Reading a nanobody interface on a PAS domain

The surface this nanobody covers is made of a helical stretch, the loop that follows it and neighboring strands, and it mixes charged side chains with hydrophobic ones. It belongs to a PAS domain S-box protein from Propionibacteriaceae, of which the sequence here may be a single domain. All structures and binding effects below are predicted by computer, and none is measured.

Target: MACPGHRGTWPGPGHRRDHTTARHRATRGPLMSESTETMTELAAAALDQAGDGIIVIDPAGIIQLWNEQATALFGFTAEQAIGQNVEIIIPERLREAHEHGFDAAMATGHLASDGKPRRTRGVTADGGKVYVTMTFAVINGADGAAVGAVAVAREYVKE

Starting nanobody: QVQLVESGGGSVQAGGSLRLSCAASGSISSIDAMGWYRQAPGKQRELVAAIFSSGRTKYADFVKGRFTISRDNAKNTVYLQMNSLKPEDTAVYYCKAEKLKDDVPFGVDAYWGQGTQVTVSS

Predicted starting complex, target first:
């Protein structure tokens, strides 16, 4: 009597045996459309491959996304930056002002700069100083509550 | 130091209109955003509308097209035109002005007015 073997890319629940990590088959039938998964993959690739630095932080200020250009600007690898407070790129003397303004933006769901490009002073991984041109936006969830913020950065060019 | 003077509050019947004004004075050379917040008894203060130095505006979802924020840059005054008022709009309305701090990612100085009462009767 043949039992239908069922091993996808994710490990299925195997009784016979042997070997595996538990693989995550698409349960409930992966009824999510291919276009939805493709758009999710394209969005992630676009963020990582963008020509500017992109940093996403949660309401506690913890870095959730750090693309390759952010590494070029600030010197931290994604492994070093993700999970850290964004203060690692903020000069110590400016951190208190940043925290007060950031907390207010998270509480209100909006931000006075409104995407206006601004010269911003940063600190690099080796302790050096960098100036970048940045824009900032609050990320709002479906109910309008802030769920984080995004910064887009490029090298500051005087003129 | 920025000072804000609000006016235009009062009582109206449901369906009526009010226009709030907020004039900014003092050290106003770099106000980056102005807006209106409201607080009903027992509730947290919430954004109603904001206007930015670019002219762009932002509204809370509950406004649903009933309110319009506008600005007179020459007078450093913002207005909130409130139409189709409902009893749920009853609250103290506060004006806020924000100035960005140089070189700080999210740094702002915020200034608040003392508030003006809006009461909407059934």
């Amino acid at each position: 009597m043949a039992c239908p073997g069922h091993r996808g890319t994710w490990p299925g629940p195997g009784h016979r045996r042997d070997h595996t990590t538990a693989r995550h088959r698409a349960t409930r039938g992966p009824l999510m459309s291919e276009s939805t998964e493709t758009m999710t993959e394209l969005a992630a690739a676009a963020l990582d491959q963008a020509g500017d630095g992109i940093i996403v932080i949660d309401p506690a200020g913890i870095i959730q996304l750090w693309n390759e250009q952010a590494t070029a600007l600030f010197g931290f690898t994604a492994e070093q930056a993700i999970g850290q407070n964004v203060e690692i790129i903020i000069p110590e003397r400016l951190r208190e002002a940043h925290e007060h303004g950031f907390d207010a933006a998270m509480a209100t769901g909006h931000l006075a700069s409104d995407g206006k490009p601004r010269r911003t002073r940063g600190v690099t991984a080796d302790g050096g100083k960098v100036y970048v041109t940045m824009t900032f936006a609050v990320i709002n969830g479906a109910d309008g509550a802030a769920v984080g913020a995004v910064a887009v950065a490029r090298e500051y060019v005087k003129e | 130091q920025v000072q804000l003077v609000e006016s235009g509050g009062g009582s109206v019947q449901a369906g009526g209109s009010l226009r709030l004004s907020c004039a900014a004075s003092g050290s106003i050379s770099s106000i980056d955003a102005m807006g209106w917040y409201r607080q009903a008894p027992g509730k947290q203060r919430e954004l109603v509308a904001a206007i930015f130095s670019s002219g762009r505006t932002k509204y809370a979802d509950f406004v649903k097209g009933r309110f319009t924020i506008s600005r007179d840059n020459a007078k450093n005054t913002v207005y909130l035109q409130m139409n189709s008022l409902k009893p749920e709009d009853t609250a103290v309305y506060y004006c806020k002005a924000e100035k960005l701090k140089d070189d700080v990612p999210f740094g702002v100085d915020a200034y608040w007015g003392q508030g003006t009462q809006v009461t909407v009767s059934s």

Numbering runs sequentially along each chain, without an antibody scheme. Mutations are always in the binder, and each mutant is compared with the parent sequence, the best design up to that point.

What does D103S do? In the binder's CDR3, Asp103 forms a salt bridge with target Arg119 and lies against target Arg121, their backbones hydrogen-bonded. The mutant ranks far worse, and no reliable complex emerges. Serine probably fails to replace the negative charge that anchors the loop beside these arginines.

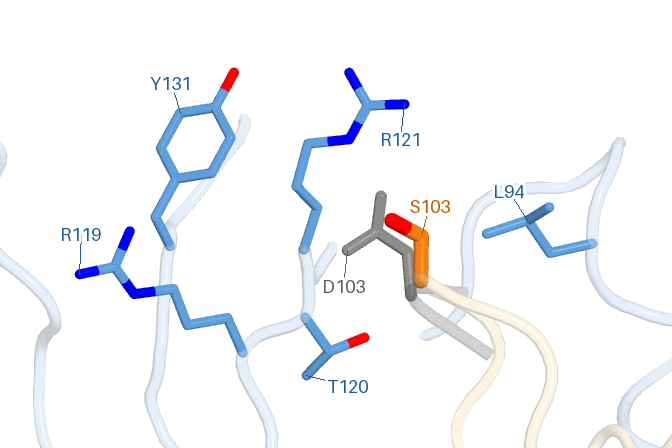
D103S near target Arg119 and Arg121, with the old side chain gray, the new one orange and target residues blue. In every panel, a dashed line is a polar contact in that particular model; only those that persist from model to model count as bonds in the text.

How does K58T fare? Binder Lys58, in CDR2, hydrogen-bonds to the backbone of target Gly109 and rests on target His110. The mutation is predicted to be advantageous and joins the parent sequence. Thr58 only grazes His110, which gains a hydrogen bond from binder Glu98. The shorter side chain may let that histidine settle differently.

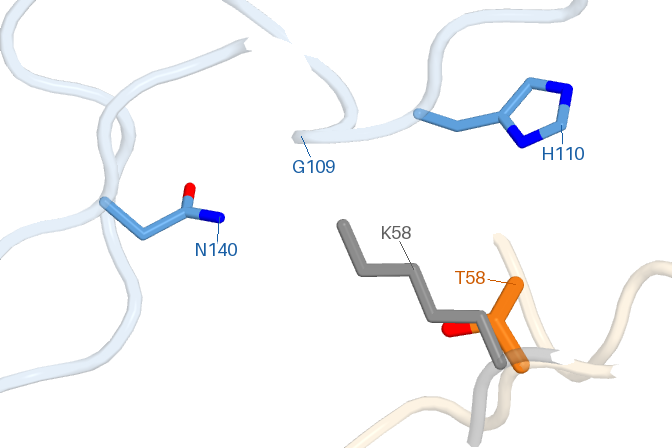
K58T beside target Gly109 and His110.

What follows from D32T+D103Y+P105L+G107V? Binder Asp32 in CDR1 pairs with target Lys116, and Asp103 with target Arg119. In CDR3, Pro105 sits against target Ile90, His98, Thr120 and Phe136, while Gly107 brushes target Ala97. The combination is computed to be highly unfavorable, with no dependable placement. Lost salt bridges and a reshaped loop could both contribute.

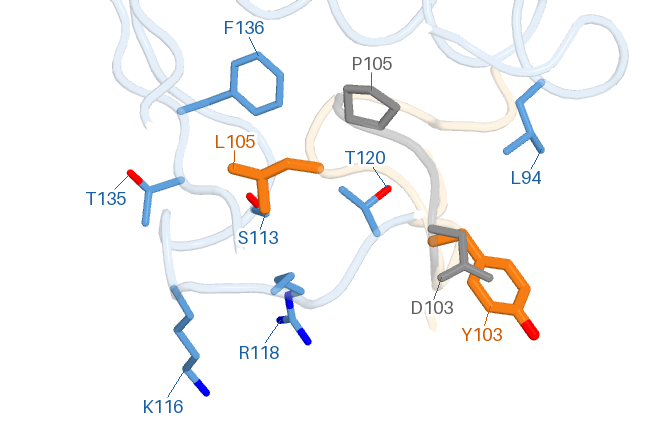
P105L and D103Y with target Arg118, Thr120 and Phe136.

What happens with A33V, where the binder's CDR1 alanine touches target Ala112? It ranks far worse. Valine still touches Ala112, but the hydrogen bond from binder Glu98 to target His110 disappears. A branched side chain may crowd this spot, though the contacts hardly explain so large a drop.

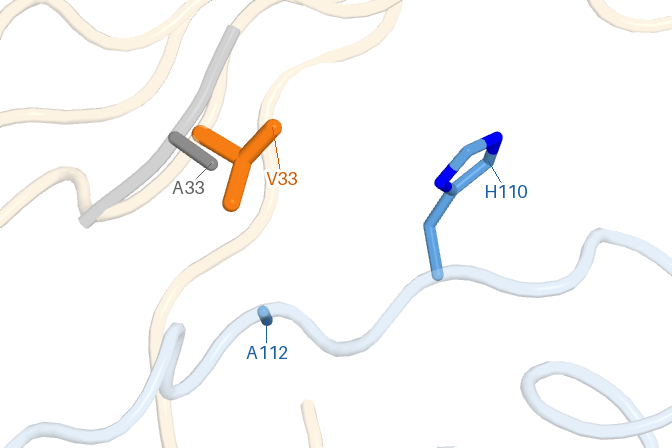
A33V next to target His110 and Ala112.

Does D109A matter, given that binder Asp109 in CDR3 has no lasting contact with the target? The mutation is predicted to be damaging. Alanine makes no lasting contact either, so the interface offers no explanation; the aspartate might support the loop's own shape.

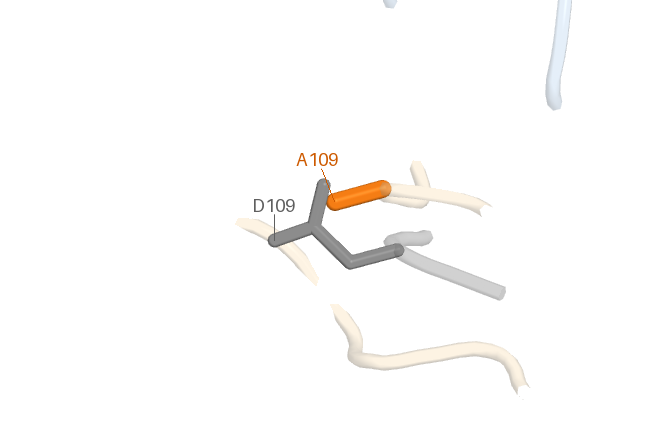
D109A, with no target residue near enough to draw.

Where does A33F+E98I+K101E+P105Q rank? Binder Ala33 and Glu98 touch target Ala112, and Glu98 also bonds to target His110. Binder Lys101 leans on target Ala97, and Pro105 lies between the target's helix and strands. The mutant falls far below the parent sequence and has no trustworthy pose. Added bulk, a reversed charge and the missing proline are all possible causes.

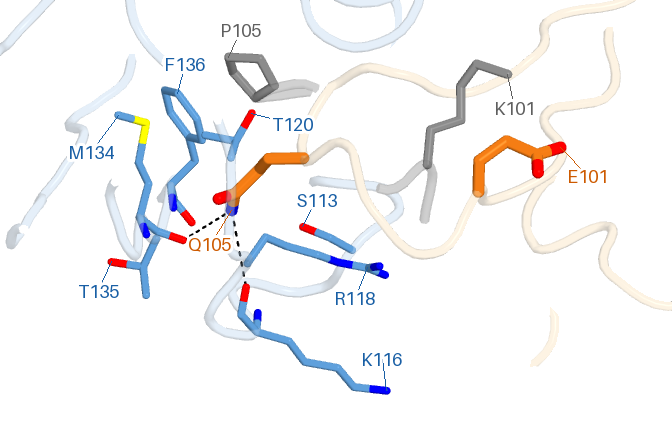
P105Q and K101E with target Lys116, Arg118, Thr120 and Phe136.

What about P105L alone, at the binder proline that meets target Ile90, His98, Thr120 and Phe136? It is computed to be very unfavorable, and the binder finds no convincing position. Leucine is hydrophobic too, so the likely loss is the proline ring, which restricts the backbone and is compact.

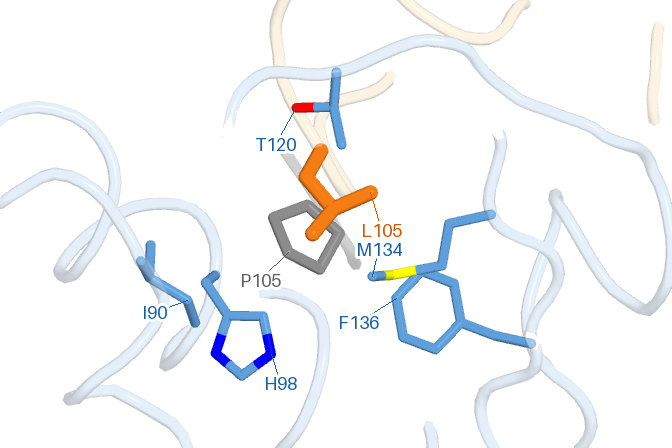
P105L among target Ile90, His98, Thr120, Met134 and Phe136.

How does G107T compare, when binder Gly107 only skims target Ala97? This mutant ranks far worse. Threonine lightly touches target Ala97 and His98, and binder Asp103 gains a backbone bond to target Arg119. However, the binder's Arg56 loses its salt bridge to target Asp114, its Glu98 lets go of target His110, and its Lys101 leaves Ala97. Glycine probably allows a bend or close approach that a side chain disturbs.

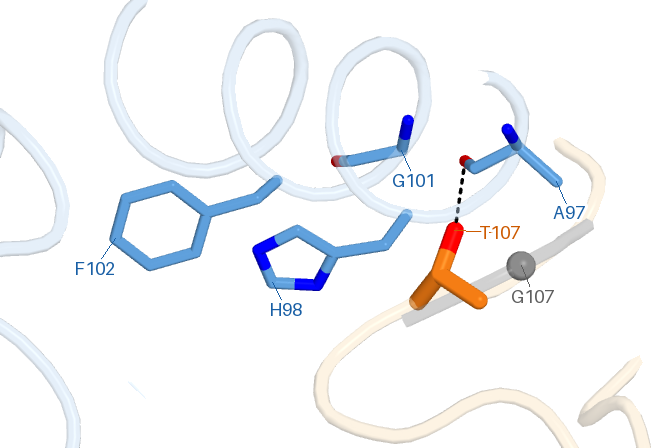
G107T facing target Ala97, His98, Gly101 and Phe102.

What is the effect of A33V+L100I+D103N+P105F? Binder Ala33 touches target Ala112, and Leu100 covers target Ala112, Ser113 and Arg118; Asp103 and Pro105 retain the contacts described above. The set is predicted to be severely damaging. Val33 and Ile100 keep the same partners, and Phe105 reaches further hydrophobic target residues, including Val86, Ile89 and Met134. But Asn103 has no salt bridge, and binder Glu98 loses its hold. Extra hydrophobic contact apparently cannot offset the other changes, one of which, A33V, is already costly alone.

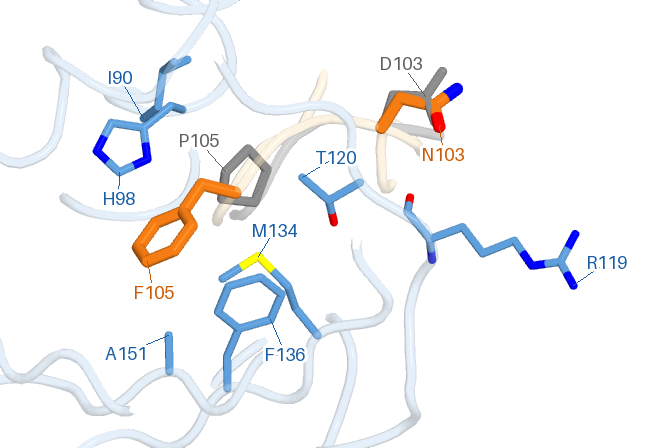
P105F and D103N with target Ile90, Arg119, Met134 and Phe136.

How does A33L+F52Q+D103L+P105H turn out? Besides binder positions 33, 103 and 105, it alters Phe52 in CDR2, which lies across target His110, Ala112 and Asp114. It ranks far worse, without a credible complex. The aromatic ring, the acid and the proline vanish together, so blame cannot be assigned.

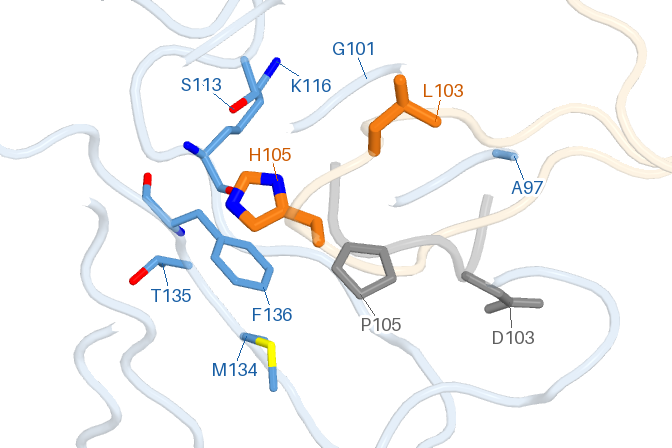
P105H and D103L with target Ala97, Lys116, Met134 and Phe136.

What does V104T bring? Binder Val104, in CDR3, nestles against Leu94, Ala97 and His98 of the target's helix. The change is computed to be favorable and is carried forward. Thr104 touches target Leu94 and has a backbone hydrogen bond with target Arg118. Binder Leu47 moves from target His110 to Thr108, and binder Phe52 picks up target Thr108 and Leu111, while binder Asp32 and Ala33 lose their partners. A similarly shaped but more polar side chain may suit this spot beside an arginine and let the binder reseat.

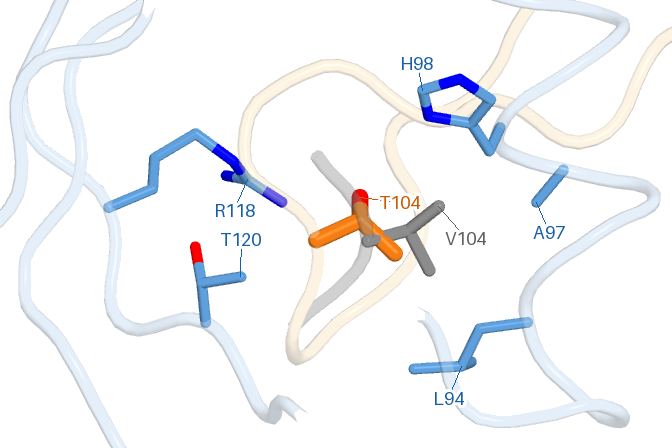
V104T with target Leu94, Ala97, His98 and Arg118.

And L100K, at the binder leucine spanning target Ala112, Ser113 and Arg118? The prediction is that it does heavy damage. Lysine keeps only Arg118, bringing two positive charges close, and repulsion is the likely problem. Binder Asp32 gains target Ala112, but binder Arg56 parts from target Asp114, and binder Pro105 loses a backbone bond to Ser113.

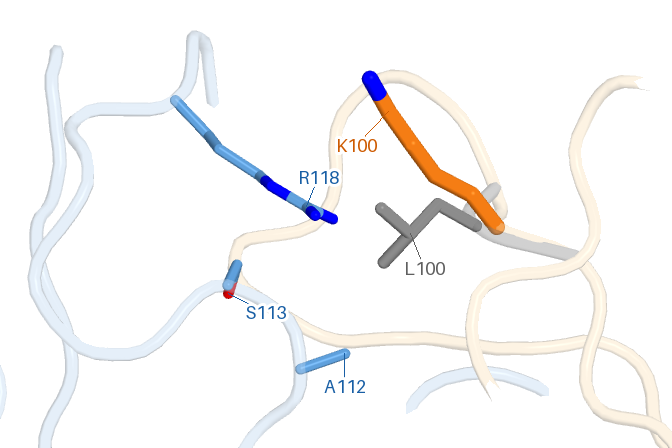
L100K beside target Ala112, Ser113 and Arg118.

What comes of P105R? Binder Pro105 now touches target Thr120 and Met134, and its backbone bonds to target Ser113. The mutant ranks far worse and yields no reliable pose. The loop again loses its ring, and a long cation probably fits poorly near the target's arginines.

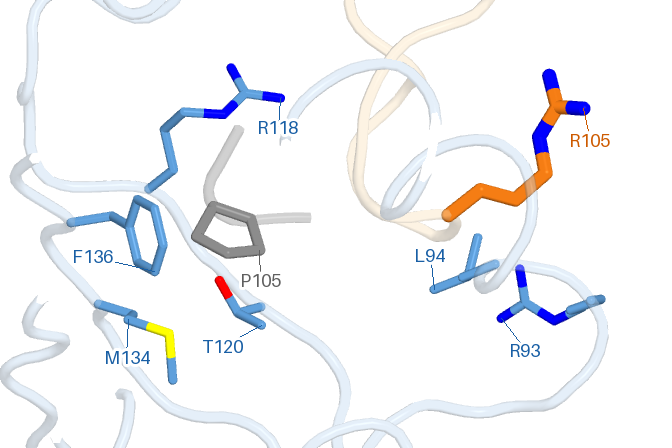
P105R in superimposed models, with target Arg118, Thr120, Met134 and Phe136.

How much does K96L change, given that binder Lys96, at the base of CDR3, makes only glancing contact with target Ala104? It is computed to be strongly unfavorable. Leucine grazes target Thr108 and the whole binder shifts. Binder Leu47 and Phe52 leave Thr108, and Phe52 slides from target His110 to Asp114, although binder Asp32 regains target Lys116. The lysine may help set the binder's orientation.

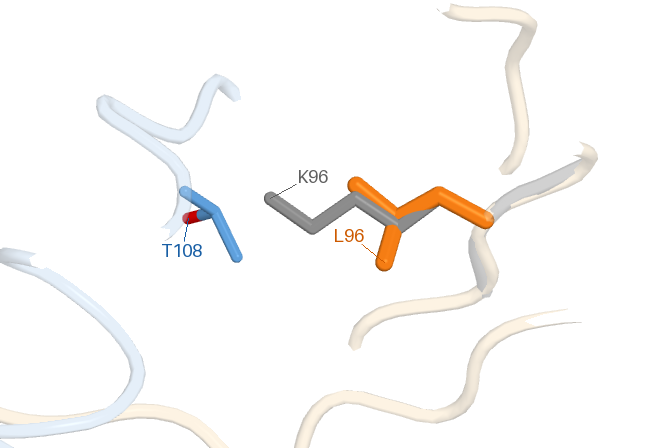
K96L in superimposed models, near target Thr108.

Where does A50S+R56T+D103E+F106M land? In CDR2, binder Ala50 skims target Thr108, while Arg56 rests on target His110 and pairs with target Asp114. In CDR3, Asp103 pairs with target Arg119, and Phe106 lies against target His98, Gly101, Phe102, Leu111 and Phe136. The mutant ranks better and becomes the parent sequence. Ser50 still skims Thr108, Thr56 keeps His110 but lacks the salt bridge, and Met106 retains the phenylalanine's partners. Glu103 forms salt bridges with target Arg93, Arg119 and Arg121 and a hydrogen bond with target Tyr131. Its longer reach plausibly helps, but no mutant isolates it.

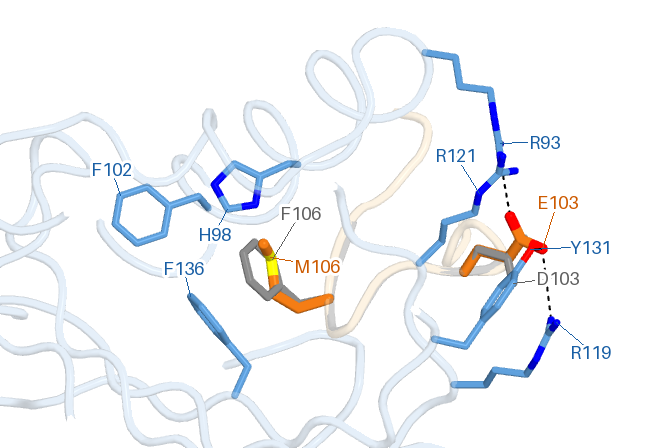
F106M and D103E with target Arg93, Phe102, Arg119, Arg121, Tyr131 and Phe136.

What results from F52S+E103Q+P105N+G107S? Binder Phe52 covers target Thr108, His110, Leu111 and Ala112, and Glu103 engages the target's arginines. Pro105 touches target Thr120, Met134 and Phe136, and Gly107 brushes the target's helix. These mutations are predicted to be very damaging, leaving no dependable complex. Glutamine has the reach without the charge, which fits a need for an acid, but the other mutations could equally be responsible.

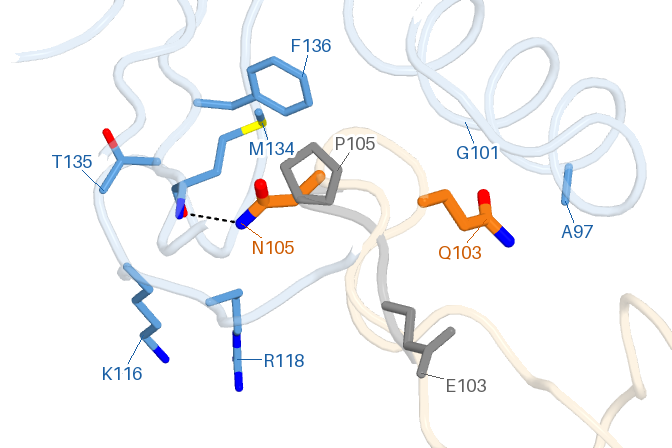
P105N and E103Q with target Lys116, Arg118, Met134 and Phe136.

What does T58W do, where binder Thr58 rests on target Thr108 and His110? It is predicted to be tolerated, ranking about level, and the parent sequence stays. Tryptophan touches the same residues, while binder Leu47 and Phe52 lose Thr108. The large ring seems to trade contact with its neighbors for no net gain.

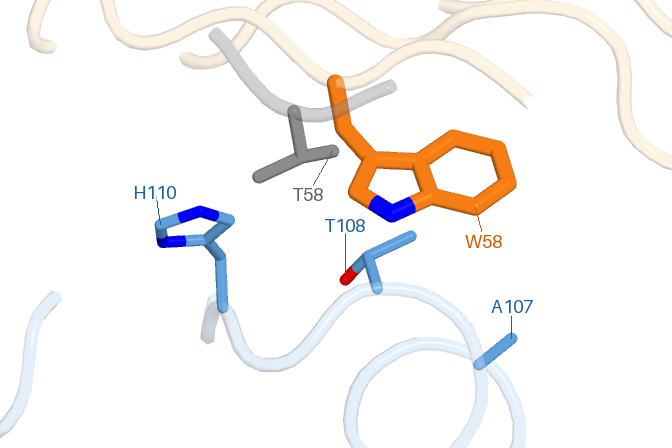
T58W beside target Ala107, Thr108 and His110.

The best design overall carries A50S+R56T+K58T+D103E+V104T+F106M. It ranks far better than the start, and its interface is modelled with confidence.

Final nanobody: QVQLVESGGGSVQAGGSLRLSCAASGSISSIDAMGWYRQAPGKQRELVASIFSSGTTTYADFVKGRFTISRDNAKNTVYLQMNSLKPEDTAVYYCKAEKLKDETPMGVDAYWGQGTQVTVSS

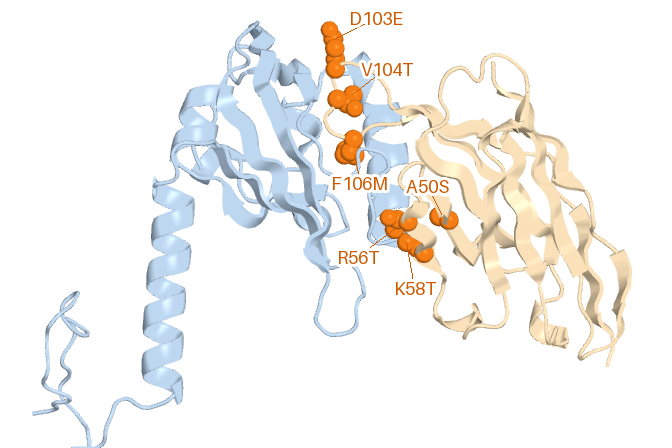
The final complex, with the target pale blue, the binder pale orange and side chains that differ from the start as orange spheres.

The predictions favor a binder whose CDR3 carries most of the interface. Position 103 calls for an acid facing the target's arginines, with glutamate reaching furthest among them. Threonine suits 104, and proline at 105 outranks every replacement tried. A large hydrophobic side chain, methionine or phenylalanine, fits 106 against target Phe102, Leu111 and Phe136, while leucine at 100 covers target Ala112, Ser113 and Arg118. Around target Thr108 and His110, the favored design adds binder Leu47, an aromatic ring at 52 and threonines at 56 and 58, though 58 also accepts tryptophan.

The predictions disfavor a neutral residue at binder position 103, a positive charge at 100 or 105, and added bulk at 33 or 107. They also favor keeping binder Lys96 and Asp109, which appear to matter despite little or no contact with the target.